Minibinder mutants against a truncated hemoglobin

The target was a group 1 truncated hemoglobin from Burkholderiales.

Target sequence: MKHLLRTLAFLVALTGAAHAQADDSLYQQLGGQPGLTTLMDDFMTRLLADKRMNPFFKDVDHKHVKAQLVAQFCEVSGGPCKLKGPDMKKAHAGMDITKRDFNALVEVLQDSMNAQGIAFSTQNKLLAKLAPMHRDIINTP

Starting binder: SEERAERIEQKEIIRAILDAQEAEYRAAGGKDAEKLLDIVDELRDIANSPDILENPEKLESAQLNAIGLYVFSRVIQANLEQQ

The two are predicted to dock like this:
Amino acid sequence: MKHLLRTLAFLVALTGAAHAQADDSLYQQLGGQPGLTTLMDDFMTRLLADKRMNPFFKDVDHKHVKAQLVAQFCEVSGGPCKLKGPDMKKAHAGMDITKRDFNALVEVLQDSMNAQGIAFSTQNKLLAKLAPMHRDIINTP
Amino acid sequence: SEERAERIEQKEIIRAILDAQEAEYRAAGGKDAEKLLDIVDELRDIANSPDILENPEKLESAQLNAIGLYVFSRVIQANLEQQ
């Protein structure tokens, strides 16, 4: 009985120290995988309800789009996910977008982030992680 | 001063994202890429305005729109994968 208390104290100390080493603080600030899943679920729900955005999203595979967004944000924020690189050569064909459509998407995204309590400082950290990824692409000869 | 230094860093991050998104859209080409390039140009004008470091509302708007460009590109890509 008495030696079990010493064993439990050692285990607690080891687990606490191991957790402090991970550089996934942005991932945790986004709520980890459950938070990102909730964000992208809420985002897609709002997109489908918005009459400006509905035509762009009503006929796509919603589970696929949400899964890609969750995986992308998970990876760039320092989470454990890995997304195979996107196929950029087809990324910008086939949609007839307007500036009004883009503004509507950004408004819906902001509403979703606000519903999750994501601060602007957290959004800036996310932006900083995105810049090195594209900079590597640009700087490749 | 610390707040100003933070805004300078934020502005540089926004510029780096806009540079990266411009390169992506130019490489993709097409009608949608041209419209996204117009949005990049508008966001550059906002981010490069002389008063940006004294206008946190403008800076926050540019930040959100830079995230929006990234998200929109991924949505377009996912949509094309359905074809």

All structures and binding outcomes were computed predictions, not measurements.

1. Leu64→Ile + Asn65→Val. In the binder's third helix, Leu64 lay against target Val106 and Gln110, and Asn65 against target Phe102. Placed in the starting design, the pair seemed unfavorable to predicted binding. The mutant had no reliable bound pose. Two β-branched residues may have suited the helix poorly, but neither could be blamed individually.

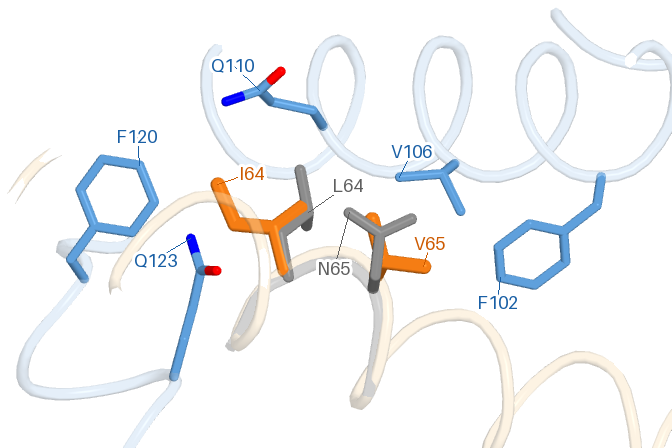
Leu64→Ile + Asn65→Val laid onto the starting pose near target Phe102, Val106 and Gln110, with old side chains gray, new ones orange and target residues blue. Dashes in these pictures mark polar contacts in a single prediction; a bond that most other predictions lack is treated as absent in the text.

2. Tyr25→His + Glu60→Met. Tyr25, in the first helix, had no consistent target contact, while Glu60, in the third, touched target Phe120. The outcome was a predicted loss of binding. The binder's placement was too uncertain for contacts to explain it.

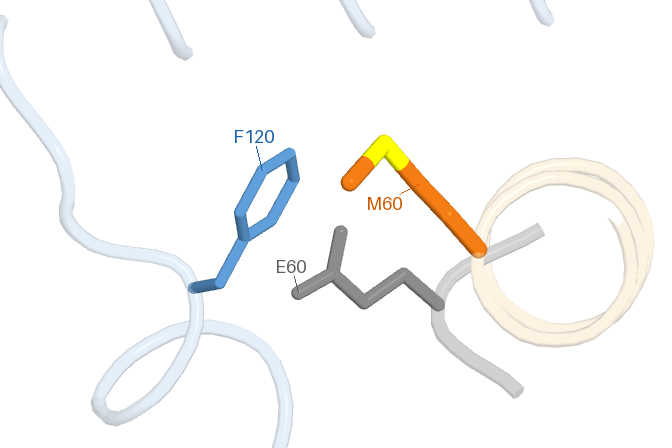
Glu60→Met beside target Phe120.

3. Ile17→His + Glu60→Asp. First-helix Ile17 lacked a steady partner, and Glu60 rested on target Phe120. Relative to the running best, still the starting design, the swaps made a poorer predicted binder. No dependable pose emerged. Both new residues are polar and modest helix formers, which may have contributed.

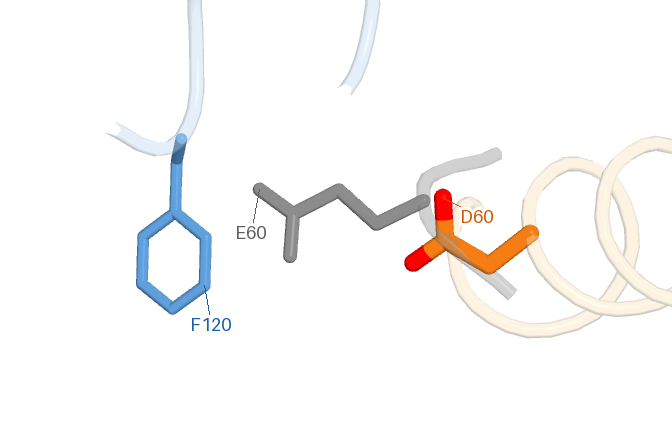
Glu60→Asp beside target Phe120.

4. Leu69→Tyr + Gln77→Asn. On the binder's third helix, Leu69 met target Phe102 and Gln77 met target Pro86. In this mutant, interaction with the target was predicted to be disfavored. With no clear pose, the effect of the bulkier ring could not be separated from that of the shorter amide.

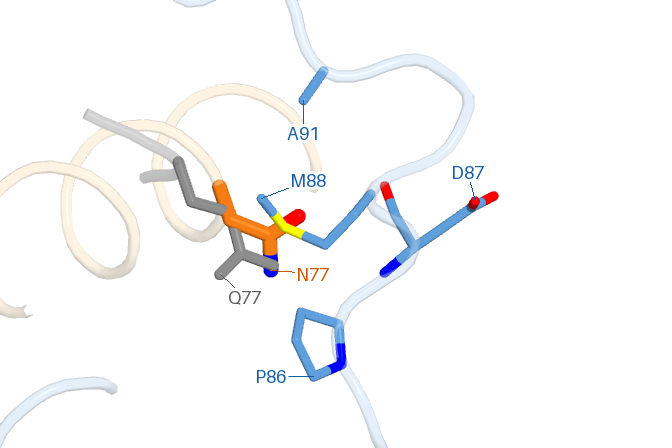
Gln77→Asn near target Pro86, Asp87, Met88 and Ala91.

5. Gly68→Leu. Gly68, in the third helix, only grazed target Phe102, Leu105 and Val106. The modelled interaction suffered, and the starting design stayed the running best. The mutant could not be placed reliably. Glycine probably let the helix approach the target more closely than leucine allowed.

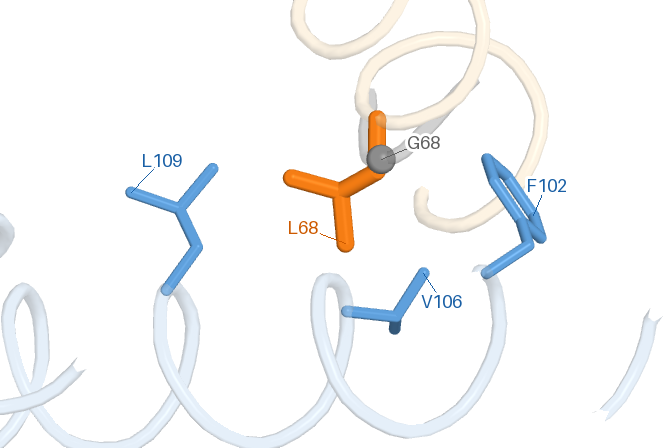
Gly68→Leu facing target Phe102, Val106 and Leu109.

6. Glu60→Lys + Phe72→Leu. Glu60 touched target Phe120, and Phe72, further along the third helix, sat among target Ile97, Phe102 and Leu105. The pair seemed highly favorable to predicted binding and was carried forward. Both new residues kept the same partners, while binder Ile39 gained contact with target Thr98 and Lys99. Leucine may have fitted the hydrophobic patch more easily, or the charge reversal may have helped; neither swap was tested alone.

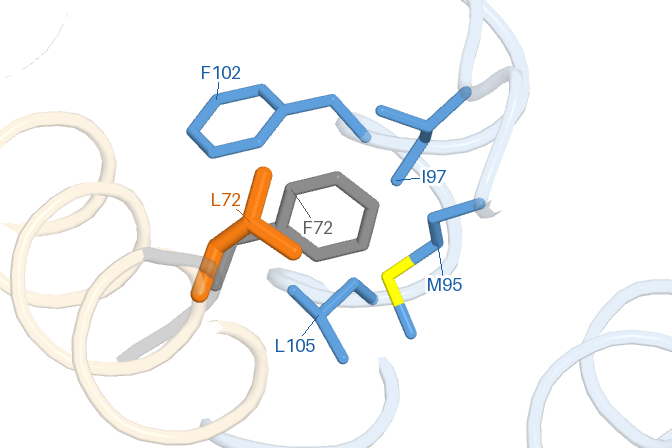
Phe72→Leu among target Met95, Ile97, Phe102 and Leu105.

7. Ile17→Phe. In the new running best, Ile17 reached target Leu127, Leu130 and Ala131. The outcome was a predicted gain in binding, and the swap was kept. Phenylalanine met the same residues, and binder Ala66 now touched target Leu127, though Ile39 lost its recent contacts. The larger ring probably covered this nonpolar helical surface more fully.

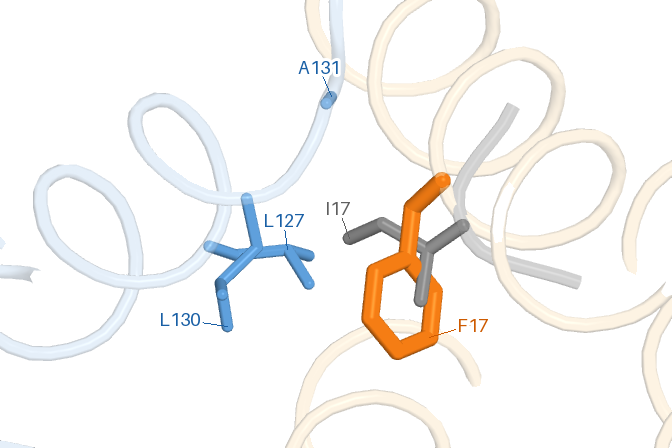
Ile17→Phe against target Leu127, Leu130 and Ala131.

8. Ala16→Val + Gln77→Leu. First-helix Ala16 touched target Ala131, and Gln77 hydrogen-bonded to the backbone of target Asp87. Relative to the running best, the mutant was an equivalent predicted binder and was set aside. Val16 additionally reached target Pro132 and Met133, while Leu77 lay along the target's Pro86–Met88 loop. Added packing may have offset the lost hydrogen bond.

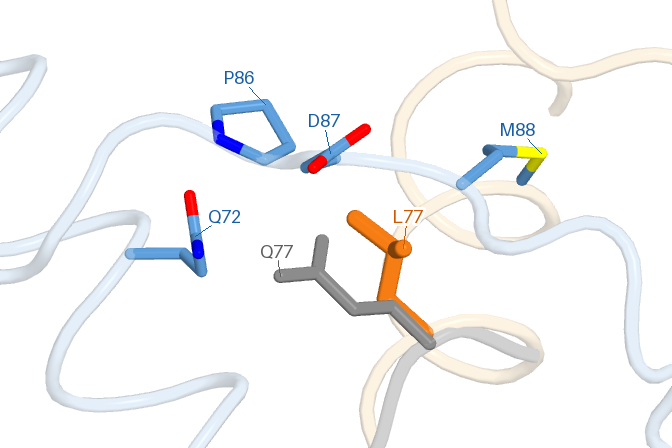
Gln77→Leu near target Gln72, Pro86, Asp87 and Met88.

9. Ala16→Ile + Val75→Trp. Ala16 met target Ala131, and third-helix Val75 nestled against target Phe57 and Leu69. Under these swaps, interaction was predicted to be strongly disfavored. Ile16 kept its partner, while Trp75 touched target Phe56, Phe57, Val65 and Met95 but left target Leu69. The indole was plausibly too large for the pocket, although Ile16 could have shared the blame.

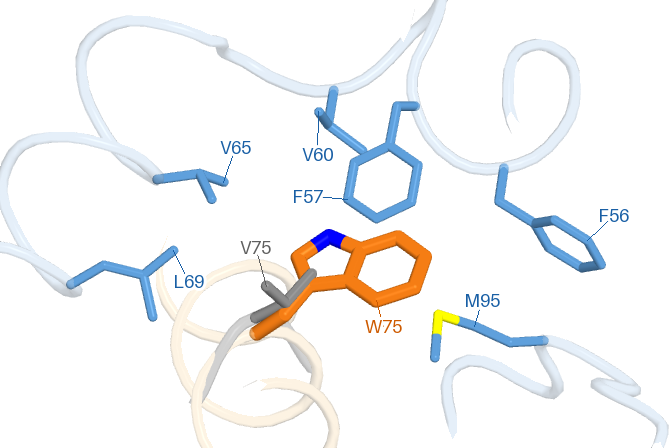
Val75→Trp among target Phe56, Phe57, Val65, Leu69 and Met95.

10. Val75→Ile. The valine's partners were target Phe57 and Leu69. The predicted interaction was essentially unaffected, and the running best stood. Isoleucine kept both contacts and added target Val65, suggesting that the pocket had room for another carbon but gained little from it.

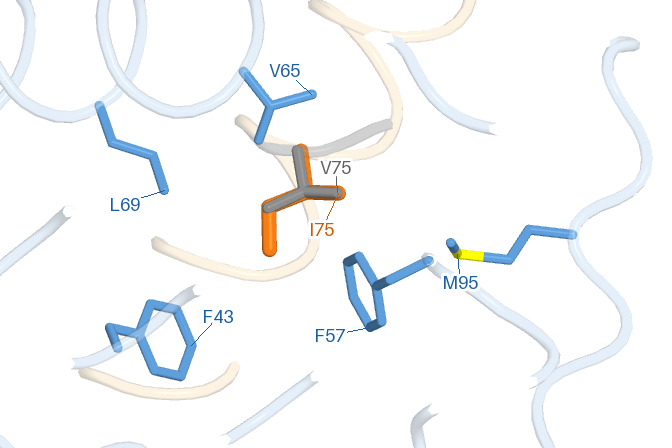
Val75→Ile among target Phe43, Phe57, Val65, Leu69 and Met95.

11. Asn65→Lys + Val75→Ile. Asn65 lay on target Phe102, and Val75 on target Phe57 and Leu69. Placed in the running best, the swaps seemed favorable to predicted binding, and both were kept. Lys65 stayed on target Phe102, and Ile75 again added target Val65. Since Ile75 alone had been neutral, the gain likely came from lysine, by itself or in combination. Its long aliphatic stem may have suited both the helix and the aromatic neighbor.

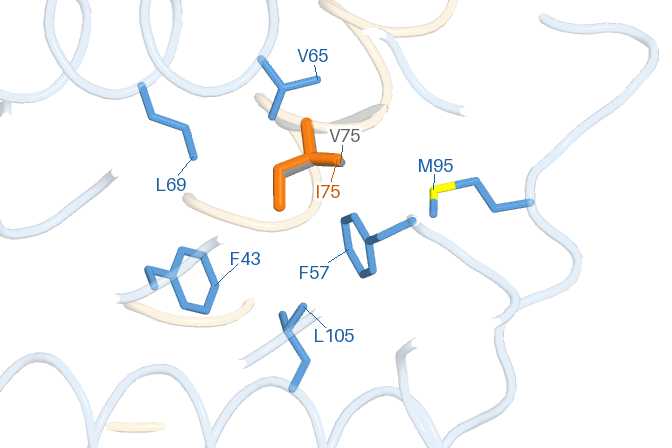
Val75→Ile with target Phe43, Phe57, Val65, Leu69 and Leu105.

12. Gly68→Val. Gly68 lightly brushed target Phe102, Leu105, Val106 and Leu109. The outcome was a loss of predicted binding. Valine pressed against all of them, but binder Gln63 lost its hydrogen bond to target Asn124, and binder Leu64 left target Phe120. As suspected with leucine, a side chain here probably pushed the helix out of position.

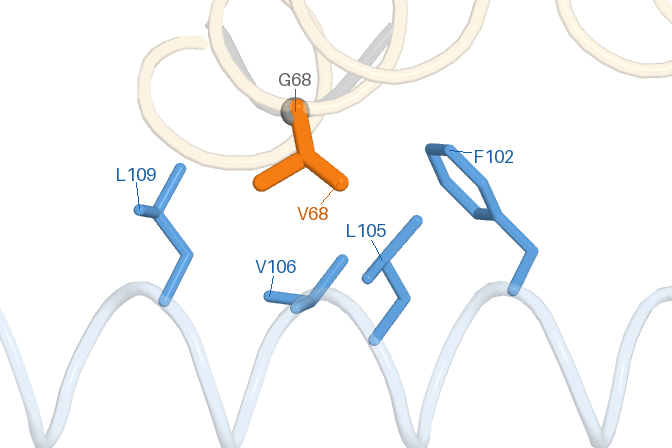
Gly68→Val facing target Phe102, Leu105, Val106 and Leu109.

13. Arg15→Tyr + Arg74→Pro. First-helix Arg15 had no regular target partner, and third-helix Arg74 leaned on target Gln72. Relative to the running best, this was a far poorer predicted binder. Tyr15 remained unengaged, Pro74 touched target Leu69 and Gln72, and binder Asp32 lost its hydrogen bond to target Met95. Proline, which lacks the backbone NH that a helix needs, was the likelier cause, though it was not tested alone.

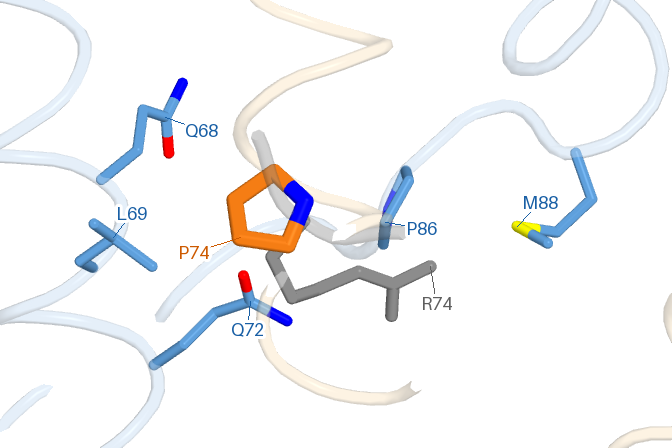
Arg74→Pro near target Gln68, Leu69 and Gln72.

14. Asp38→Asn + Leu80→Ile. Second-helix Asp38 skimmed target Lys99, and Leu80, late in the third helix, touched target Lys89 and Ala91. Under these swaps, predicted interaction was about unchanged, and neither was kept. Asn38 had no lasting contact and Ile80 retained only target Ala91, so the lost contacts probably mattered little.

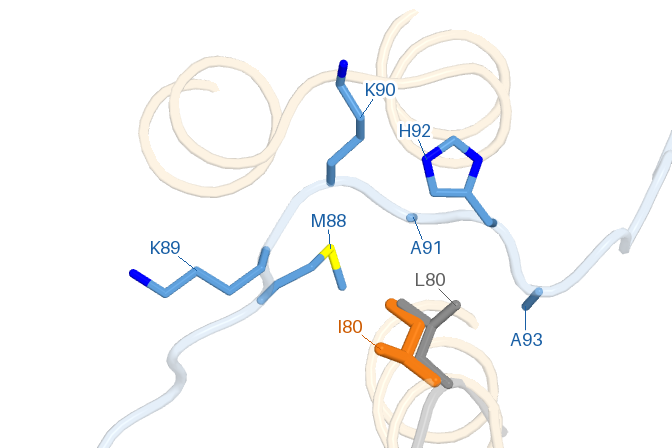
Leu80→Ile beside target residues Met88 to Ala93.

15. Arg15→Glu + Ile75→Met. Arg15 made no steady contact, while Ile75 sat among target Phe57, Val65 and Leu69. The computed interaction was largely unaffected, leaving the running best in place. Glu15 found no partner, and Met75 additionally reached target Phe43 and Leu47. The cost of ordering a flexible methionine may have cancelled its longer reach.

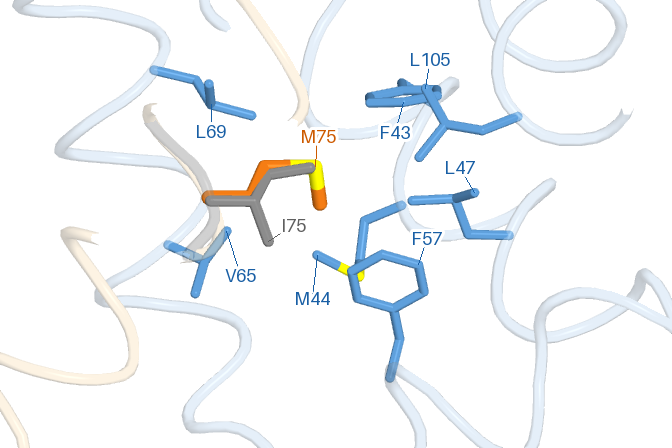
Ile75→Met among target Phe43, Leu47, Phe57, Val65 and Leu69.

16. Lys35→Phe + Gln63→Leu. Second-helix Lys35 formed a salt bridge with target Asp96 and touched Ile97 beside it. Third-helix Gln63 hydrogen-bonded to target Asn124 and met target Phe120 and Leu127. The swaps seemed inconsequential for predicted binding and were dropped. Phe35 spread over target Ile97, Thr98, Lys99 and Phe102, while Leu63 kept only target Phe120. This packing, with a new salt bridge from binder Glu42 to target Lys99, may have balanced the lost polar bonds.

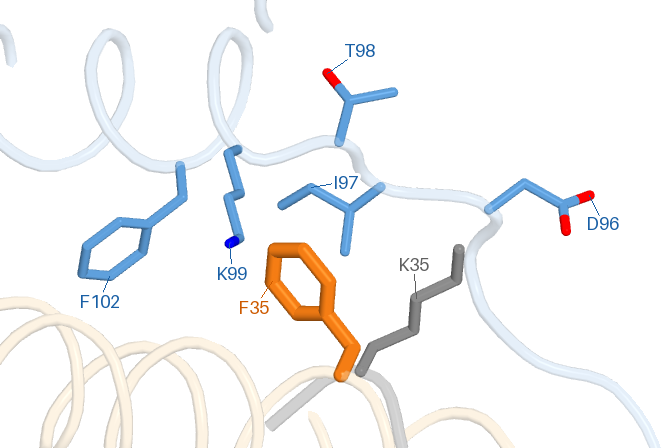
Lys35→Phe near target Asp96, Ile97, Thr98, Lys99 and Phe102.

17. Asp32→Ser + Arg74→Phe. Second-helix Asp32 touched target Ala91 and Gly94 and hydrogen-bonded to the backbone of target Met95, while Arg74 rested on target Gln72. The outcome was a large predicted loss of binding. Ser32 bonded to the backbone of target Gly94 and Met95, and Phe74 met target Gln68, Leu69, Gln72, Pro86 and Met88. Further away, binder Gln63 lost target Asn124 and Leu127. The binder may have shifted, but the contacts did not clearly explain so large a loss.

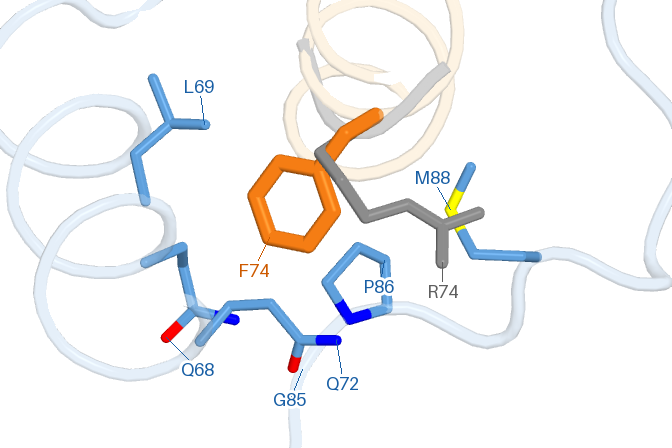
Arg74→Phe among target Gln68, Leu69, Gln72, Pro86 and Met88.

18. Arg74→Lys + Leu80→Met. Arg74 contacted target Gln72, and Leu80 contacted target Lys89 and Ala91. Relative to the running best, the swaps gave an equivalent predicted binder and were not kept. Lys74 held the same partner, and Met80 lay against target Asp87, Lys90 and Ala91. Each swap preserved its position's character, long and cationic or hydrophobic, which probably explained the tolerance.

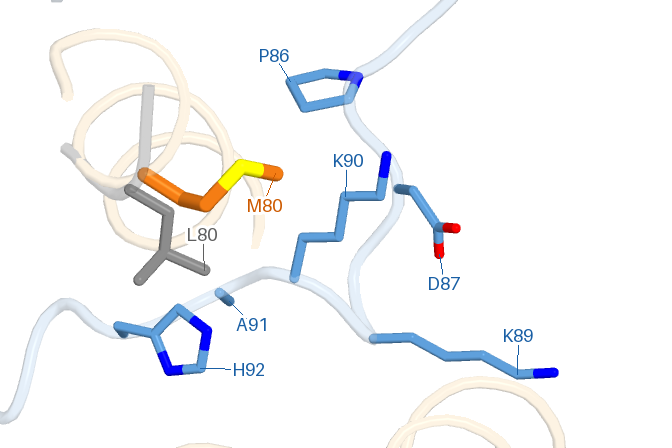
Leu80→Met near target Asp87, Lys89, Lys90 and Ala91.

The best design overall was mutant 11, carrying Ile17→Phe + Glu60→Lys + Asn65→Lys + Phe72→Leu + Val75→Ile. It was predicted to bind far better than the start, and its interface was modelled with confidence.

Final binder: SEERAERIEQKEIIRAFLDAQEAEYRAAGGKDAEKLLDIVDELRDIANSPDILENPEKLKSAQLKAIGLYVLSRIIQANLEQQ

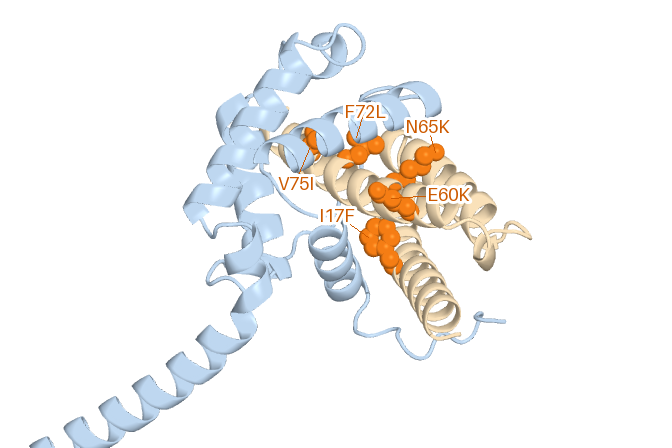
The whole final complex, with the target pale blue, the binder pale orange and side chains that differ from the start as orange spheres.

The predictions favored an interface carried mainly by the binder's third helix. That helix did best with glycine at 68, facing target Phe102, Leu105, Val106 and Leu109, and a medium hydrophobic residue at 75, where valine, isoleucine and methionine all suited the pocket by target Phe57 and Leu69. Leu72 near target Ile97 and Lys60 on target Phe120 were favored as a pair, and Lys65 on target Phe102 was favored alongside Ile75. Arginine or lysine served at 74, and leucine, isoleucine or methionine at 80. On the flanks, the models preferred binder Phe17 against target Leu127 and Leu130, and the best design retained Asp32 bonded to the backbone of target Met95.

The predictions argued against leucine or valine at binder position 68. Less certainly, because each came with a second swap, they also argued against tryptophan at 75, proline or phenylalanine at 74, and serine at 32. Touching more of the target was not enough: larger side chains often added contacts while leaving predicted binding unchanged or worse.